# Mutating a minibinder against a DHHA1 domain-containing protein

The target was a DHHA1 domain-containing protein from Gammaproteobacteria.

Target sequence: VVQKTDADIQHINGLLKAQKDQTVERVQANVELVSALQKQIEQLNQKLANFQASELIDQVQTIAGRQTLITAVQGVDAKSLRNLHGRVKSKLENAISVLAGVEGEKVSLLASVASQYTATLKAGDIIKHLATELGGKG

Starting binder: SNIEYEFDPGGAPAMATMPPTVPGEDDTPPASEEEAERRRRERRRRMMRLIVPAGLRALAAAERLNNQ

Here is the predicted structure of the unmutated complex.
């Protein structure tokens, strides 16, 4: 047990390039660095989402008297698509949005209908028709 | 189909995630990993071109349903 523990610590110090009496300190520094990098990644993702949202808002059109945003974004998964929609919605409160995120071989679809239009349009119906057309053989 | 979405009667957004194709479309295996990647890129490019026209048709279809 003592021999195995010493061997493990020696291996850990080799990976950390640390002296024998600094193993715990070096591990703690790496843990803190990973945490800091994860926060920086999140902050950069938020900045990217803000820029993407601004670009999408420029694509809004008026269709049949309603503000309408129909567009696709490359490199966006379902979580990112929800985040992006939230940022767009904060600037387009009375709109119909149909957003698609295409990442790898997956397509995420999001439709949003402003409350003033929900008596005549349901977001679920829009998604159902869109998914059928895109999932069919075309 | 592998479509997932949620309904909220208060007008909340609807969302779905889907695979790129319906099973049974093209089942010929690619001859190489290079050909497989080419097919994936072409499928992605086609999907990007098709989404906006399909979205416009989906909106019109949903509106017709509610006008009946």
């Amino acid at each position: 047990v003592v021999q195995k523990t010493d061997a493990d610590i020696q291996h850990i110090n080799g990976l950390l390039k640390a002296q024998k009496d600094q193993t715990v300190e070096r591990v703690q520094a790496n843990v803190e660095l990973v945490s800091a990098l994860q926060k920086q990644i999140e902050q950069l993702n938020q900045k990217l989402a803000n820029f993407q949202a601004s670009e999408l808002i420029d694509q809004v059109q008026t269709i049949a008297g309603r503000q309408t945003l129909i567009t696709a974004v490359q490199g966006v998964d379902a979580k990112s698509l929800r985040n992006l929609h939230g940022r767009v919605k904060s600037k387009l409160e009375n709109a119909i949005s149909v957003l698609a995120g295409v990442e790898g071989e997956k397509v995420s679809l999001l439709a949003s209908v402003a409350s003033q239009y929900t008596a005549t349009l349901k977001a679920g119906d829009i998604i159902k028709h869109l998914a059928t057309e895109l999932g069919g053989k075309g | 189909s592998n479509i997932e979405y949620e309904f909220d009667p208060g007008g909340a957004p609807a969302m779905a995630t889907m695979p790129p194709t319906v099973p049974g479309e093209d089942d010929t295996p690619p001859a190489s990993e290079e050909e497989a990647e080419r097919r994936r890129r072409e499928r992605r490019r086609r999907m990007m071109r098709l989404i906006v026209p399909a979205g416009l048709r989906a909106l019109a279809a949903a509106e017709r349903l509610n006008n009946q």

All structures and mutation effects described here were computed, not measured.

## The binder's helix

The first mutation, Leu59Met, changed a binder leucine that rested against the target's Leu121 and Ile126. With the starting design as the baseline, predicted affinity stayed about level, so that design remained the current lead. Methionine kept Leu121 but traded Ile126 for the target's Thr68 and Ile96, suggesting that this largely hydrophobic patch could be filled in more than one way.

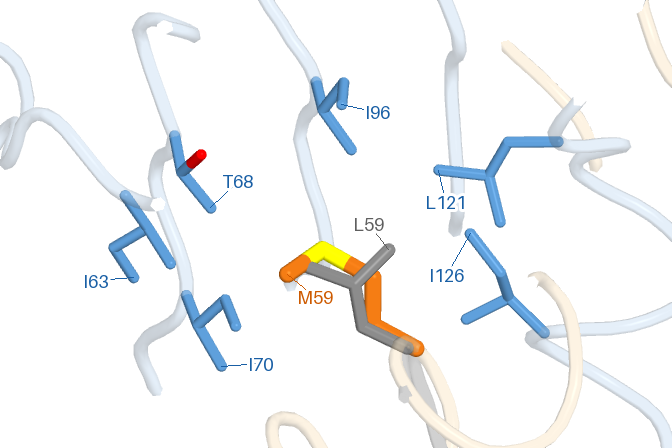
Leu59Met near target Thr68, Ile96, Leu121 and Ile126, with the old side chain in gray, the new one in orange and target residues in blue. Each close-up shows one of several predicted models, with close polar atoms joined by dashes; the text counts only contacts that most of the models share.

Ala61Val enlarged an alanine that touched the target's His129. After this mutation, the binder showed roughly the same computed affinity as the current lead, which stayed in place. Valine met the same histidine, and the binder's Leu65 now did too, apparently to little benefit.

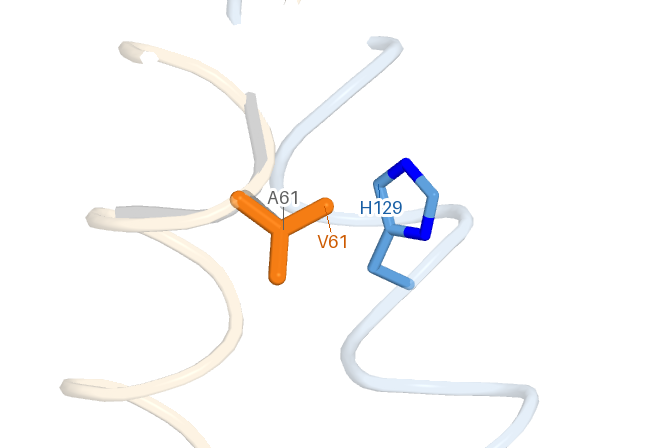
Ala61Val beside target His129.

Leu56Gln put a polar side chain where leucine had leaned on the target's Ile70. This binder was predicted to be a comparable hit to the current lead and was not kept. Glutamine still reached Ile70, so the position did not seem to demand a strictly hydrophobic residue.

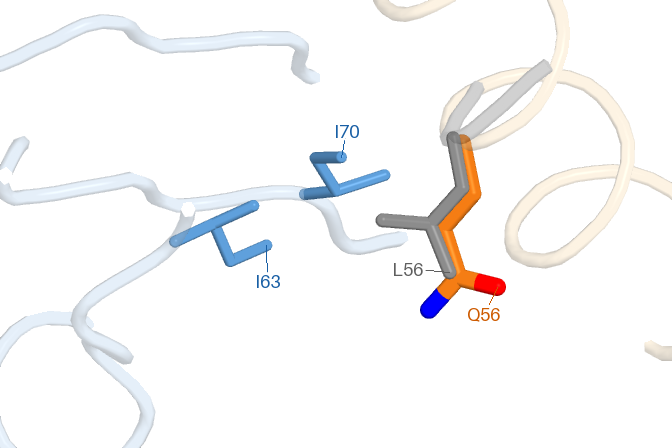
Leu56Gln with target Ile63 and Ile70.

Ala58Leu added bulk where alanine sat against His129 and Leu130 on a target helix. In this mutant, modelled binding was far weaker than in the current lead, and the mutation was dropped. The complex could not be placed reliably. Most likely the helices ran so close here that a methyl group fitted but leucine did not.

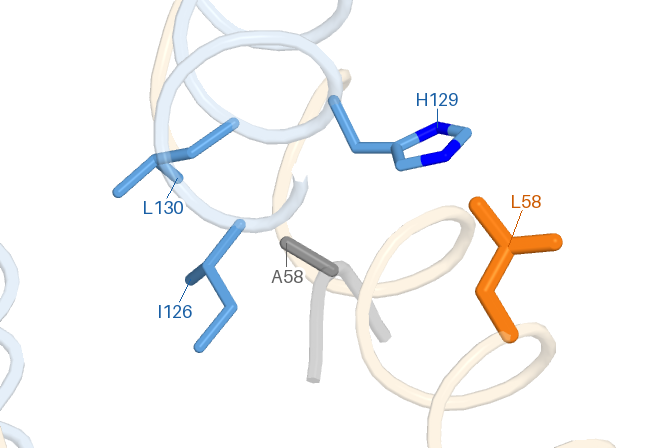
Ala58Leu laid onto the earlier design's pose, with target Ile126, His129 and Leu130.

Arg44Gly removed a side chain that lay against the target's Val102. The mutant was expected to bind about as avidly as the current lead and was set aside. Glycine only grazed the target's Gln74 and Val102, while binder Met48 picked up target Val73. The arginine's contact therefore looked dispensable in this design.

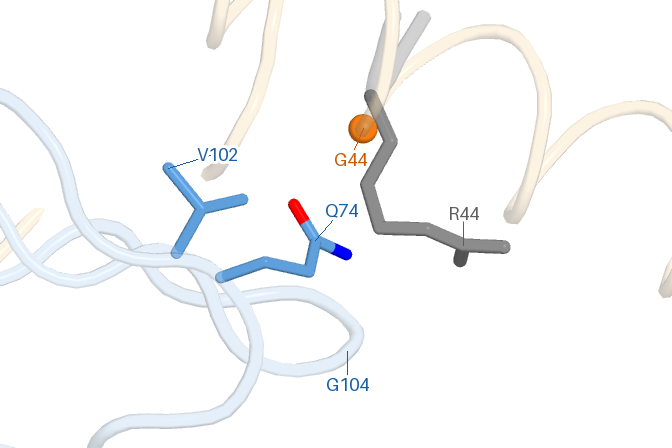
Arg44Gly near target Gln74, Val102 and Gly104.

Next came Leu59Gln, at the leucine touching the target's Leu121 and Ile126. The result was a far looser predicted binder than the current lead, and it was discarded. No dependable bound structure emerged. Because the similarly sized methionine had been tolerated, polarity was the probable cause: burying an amide among hydrophobic residues strips it of water and offers few hydrogen bonds in return.

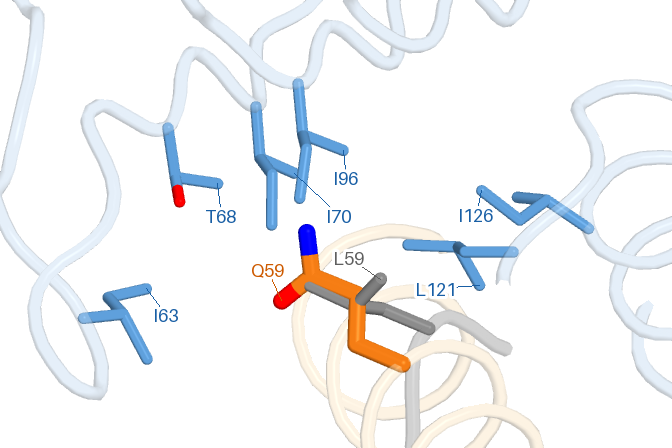
Leu59Gln among target Ile70, Ile96, Leu121 and Ile126.

## The binder's strands

Tyr5Trp enlarged an aromatic residue on the binder's first strand that just brushed the target's Ile127. Against the current lead, it left predicted affinity near baseline and was not adopted. Tryptophan skimmed the target's Gly124 and Lys128 instead, probably too lightly for the larger ring system to matter.

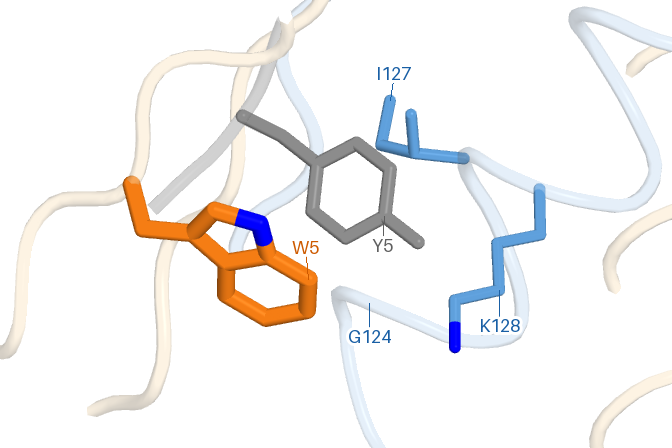
Tyr5Trp with target Gly124, Ile127 and Lys128.

Met15Val fell on the binder's second strand, which paired with a target strand. The methionine had touched the target's Ala78, Leu81, Arg82 and Leu110. After the mutation, computed affinity was about on a par with the current lead, so methionine stayed. Valine retained only Arg82 and Leu110. Its liking for strands may have offset its shorter reach, or the lost contacts may have mattered little.

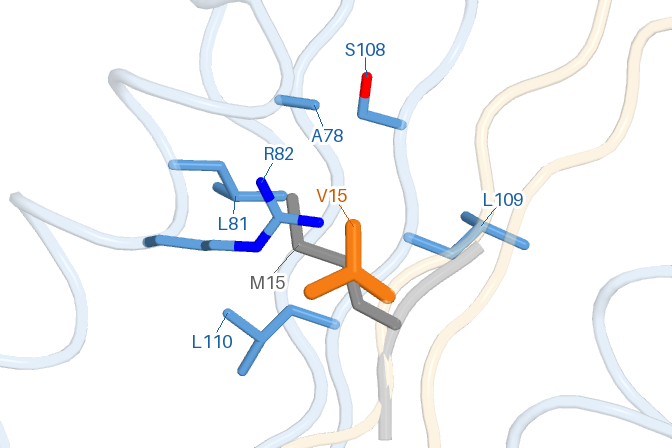
Met15Val near target Ala78, Leu81, Arg82 and Leu110.

## The target's sheet around Ile70

Val52Thr+Leu56Tyr changed two binder helix residues that both contacted the target's Ile70. The double mutant was predicted to be a stronger hit than the current lead and took its place. Thr52 made only glancing contact, while Tyr56 spanned the target's Ile63 and Ile70. Elsewhere, binder Tyr5 gained target Ala131, and binder Met48 gained target Val73. The ring of Tyr56 plausibly covered more hydrophobic surface, but neither mutation was tried alone, so the credit belongs to the pair.

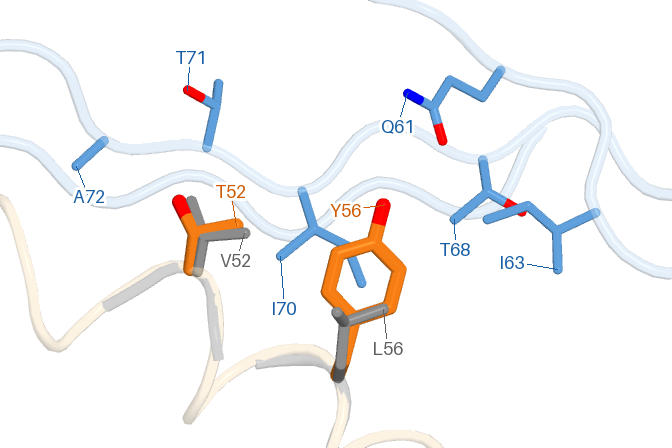
Val52Thr+Leu56Tyr with target Ile63, Ile70, Thr71 and Ala72.

## Around the target's Val107 and Leu134

Thr21Val+Met47Gln altered a binder loop threonine that lightly touched the target's Leu134 and Gly135, and a helix methionine lying against the target's Val107 and Leu134. Modelled binding was about as strong as in the current lead, and neither mutation was carried forward. Val21 settled against Gly135, while Gln47 kept Val107 and lost Leu134. A small gain and a small loss may have cancelled, or both changes may have been neutral.

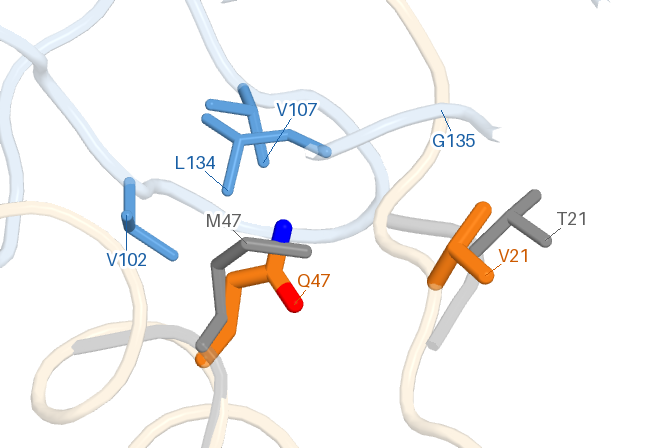
Thr21Val+Met47Gln near target Val107, Leu134 and Gly135.

Met18Trp replaced a binder strand residue that touched the target's Val107, Ala131, Leu134 and Gly135 and shared a backbone hydrogen bond with Val107. The mutant was expected to bind much as the current lead did and was not kept. Tryptophan gave up those interactions for contact with the target's Glu105. Binder Tyr5 also lost target Ala131, and binder Pro13 lost target His85 and Leu110. The contacts do not explain why these losses cost so little.

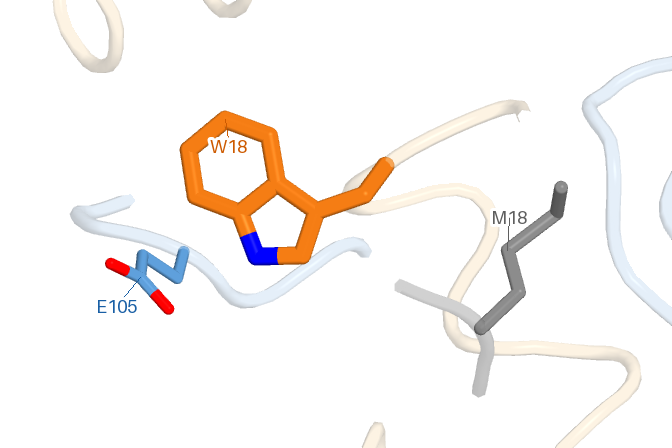
Met18Trp beside target Glu105, with the old binder laid onto the new pose.

Then came Ala54Glu+Arg57Glu in the binder's helix. The alanine had nestled against the target's Glu133 and Leu134, and the arginine had formed a salt bridge with Glu133. This gave a far looser predicted binder than the current lead, and the pair was rejected. No trustworthy arrangement of the complex was found. Losing the salt bridge and adding negative charges beside Glu133 probably caused repulsion, although crowding at position 54 could also have contributed, and the mutations' effects cannot be separated.

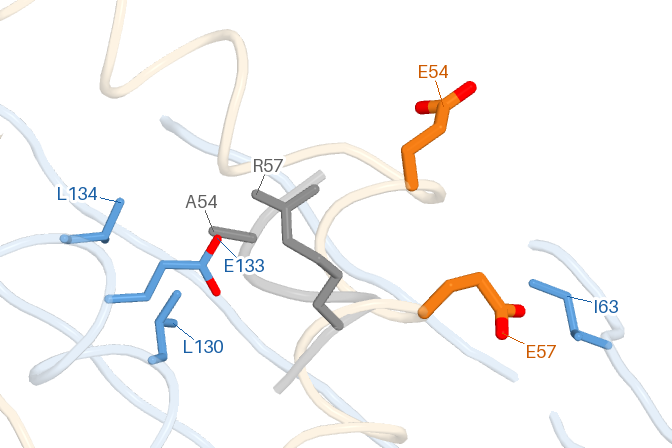
Ala54Glu+Arg57Glu laid onto the earlier design's pose, with target Leu130, Glu133 and Leu134.

Thr21His revisited the loop threonine at the fringe of the target's Leu134 and Gly135. With the current lead as the baseline, it raised predicted affinity and was carried forward. Histidine itself still hardly touched those residues. Elsewhere, binder Phe7 gained target Ile127, binder Thr17 gained target Ser108, and binder Arg40 formed a salt bridge with target Glu105. The side chains of binder Ala16 and Met18 slipped from target Leu109 and Gly135, respectively. The benefit may have been indirect, through a small shift in how the binder sat.

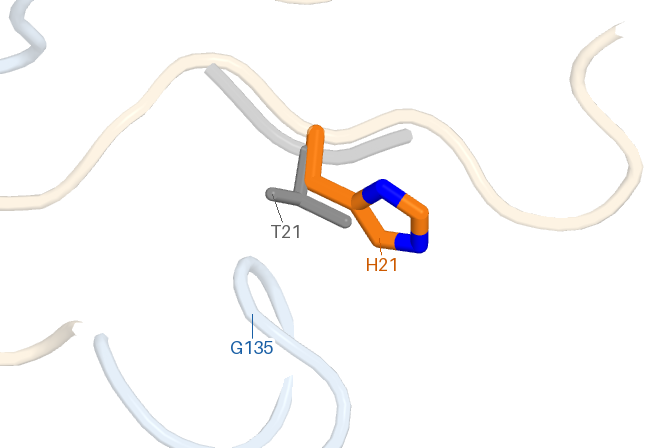
Thr21His near target Gly135.

## Where helix meets helix

Ala58Val put a small branched side chain in place of the alanine facing the target's His129 and Leu130. After this mutation, the binder showed a large loss in computed affinity relative to the current lead, so alanine stayed. As with leucine, the bound structure was uncertain. Valine is a poor helix former, but leucine is a good one, so lack of room was the likelier shared explanation.

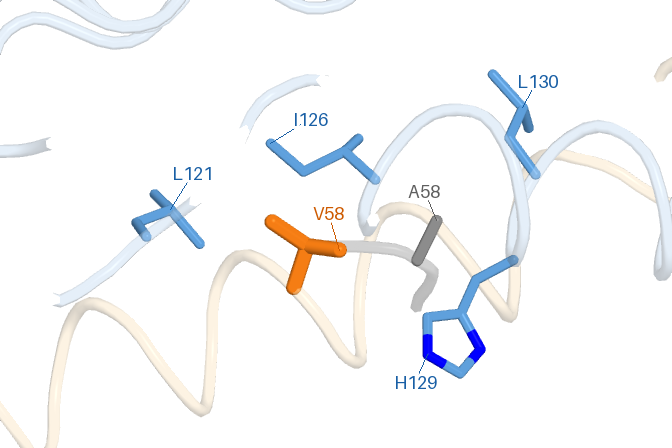
Ala58Val laid onto the earlier design's pose, with target Ile126, His129 and Leu130.

Ala62Val made the same swap a turn further along, where alanine touched the target's Asp125 and Ile126. This binder was a comparable predicted hit to the current lead and was set aside. Valine kept those contacts and added the target's His129. Binder Pro20 gained target Val107, while binder Leu59 lost target Ile126. There seemed to be more room here than at position 58, but no reward for filling it.

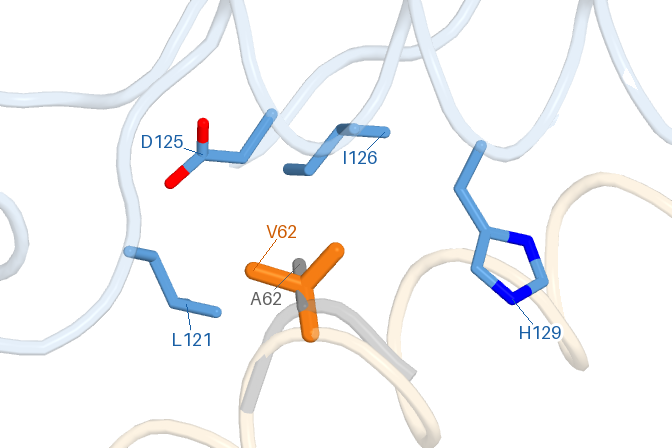
Ala62Val with target Asp125, Ile126 and His129.

## The ends of the paired strand

Pro13Phe changed the proline at the start of the binder's second strand, which rested on the target's His85 and Leu110. In this mutant, modelled binding was stronger than in the current lead, and it became the new lead. Phenylalanine kept the same partners, and new backbone hydrogen bonds joined binder Gly11 to target Ala123 and binder Ala12 to target Val113. Binder Ala16 regained its side-chain contact with target Leu109, though binder Phe7 lost target Ile127. Removing proline's constraint may have let the backbone pairing extend, with the aromatic ring perhaps helping too.

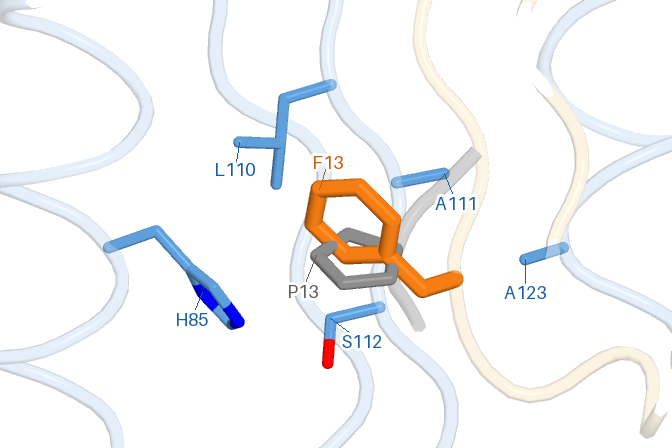
Pro13Phe near target His85, Leu110 and Ala123.

Pro20Ile replaced a loop proline just past the strand's other end, where it touched the target's Glu105 and Val107. The mutant was expected to bind more avidly than the current lead and replaced it. Isoleucine lay against the target's Glu105 and Lys106 and made a backbone hydrogen bond with Glu105. Binder Arg44 gained target Gly104, while binder His21 eased away from target Gly135. Proline has no backbone NH to donate, so supplying one was a likely source of the gain.

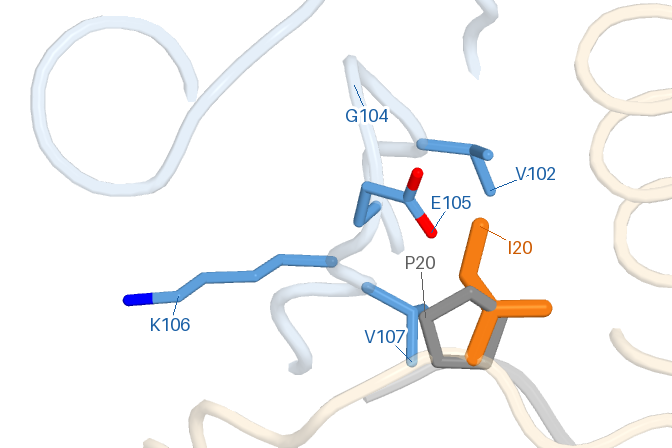
Pro20Ile with target Glu105, Lys106 and Val107.

## Beside the target's Arg66 and Glu105

Glu63Arg reversed the charge of a binder helix glutamate that formed a salt bridge with the target's Arg66. The resulting binder was predicted to be about as tight as the current lead and was not adopted. The new arginine sat close to Arg66 despite their like charges. Water and side-chain flexibility may have softened the repulsion, and the original bridge probably contributed little.

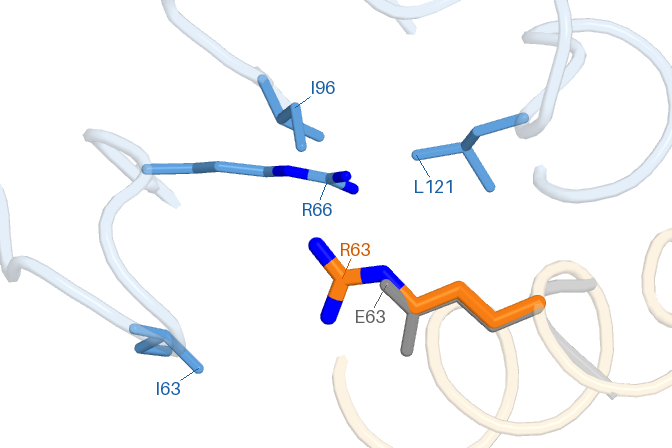
Glu63Arg near target Ile63, Arg66 and Leu121.

Ile20Tyr exchanged the binder isoleucine that contacted the target's Glu105 and Lys106. Relative to the current lead, predicted affinity held near baseline, so isoleucine stayed. Tyrosine turned toward the target's Val102 and Val107 but preserved the backbone hydrogen bond with Glu105. Binder His21 and Arg43 gained contact with Glu105, and Arg43 hydrogen-bonded to the backbone of target Gly104 as binder Arg44 let go of it. That such different side chains fared alike supported a backbone explanation at position 20.

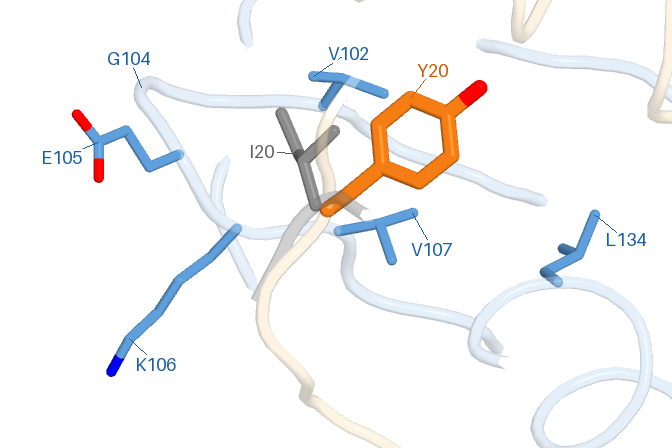
Ile20Tyr with target Val102, Gly104, Glu105 and Val107.

## The interface as a whole

The best design carried Pro13Phe+Pro20Ile+Thr21His+Val52Thr+Leu56Tyr. It was predicted to bind far better than the starting design, and its interface was modelled with confidence.

Final binder: SNIEYEFDPGGAFAMATMPIHVPGEDDTPPASEEEAERRRRERRRRMMRLITPAGYRALAAAERLNNQ

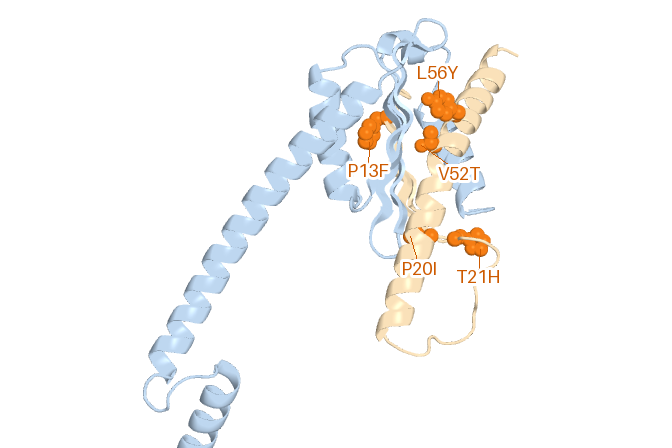
The whole final complex, with the target in pale blue, the binder in pale orange and side chains that differ from the start as orange spheres.

The predictions favored a binder that gripped this target with both a strand and a helix. Binder Ala14, Ala16 and Met18 paired their backbones with the target's Ala111, Leu109 and Val107, and that pairing extended when the prolines at binder positions 13 and 20 were replaced. Phenylalanine suited 13, and either isoleucine or tyrosine suited 20. Histidine was favored at 21, probably indirectly, while 15 tolerated a smaller side chain and 18 a larger one.

Along the binder's helix, the predictions favored a tiny alanine at 58, against the target's His129 and Leu130, and a hydrophobic leucine or methionine at 59, near the target's Leu121. They also favored Thr52 together with Tyr56 over the target's Ile70, and the small Ala54 together with the positive Arg57 beside the target's Glu133. Binder positions 44, 61, 62 and 63 tolerated the swaps tried. The changes to avoid, by these predictions, were extra bulk at 58, a polar side chain at 59 and a pair of acidic residues at 54 and 57.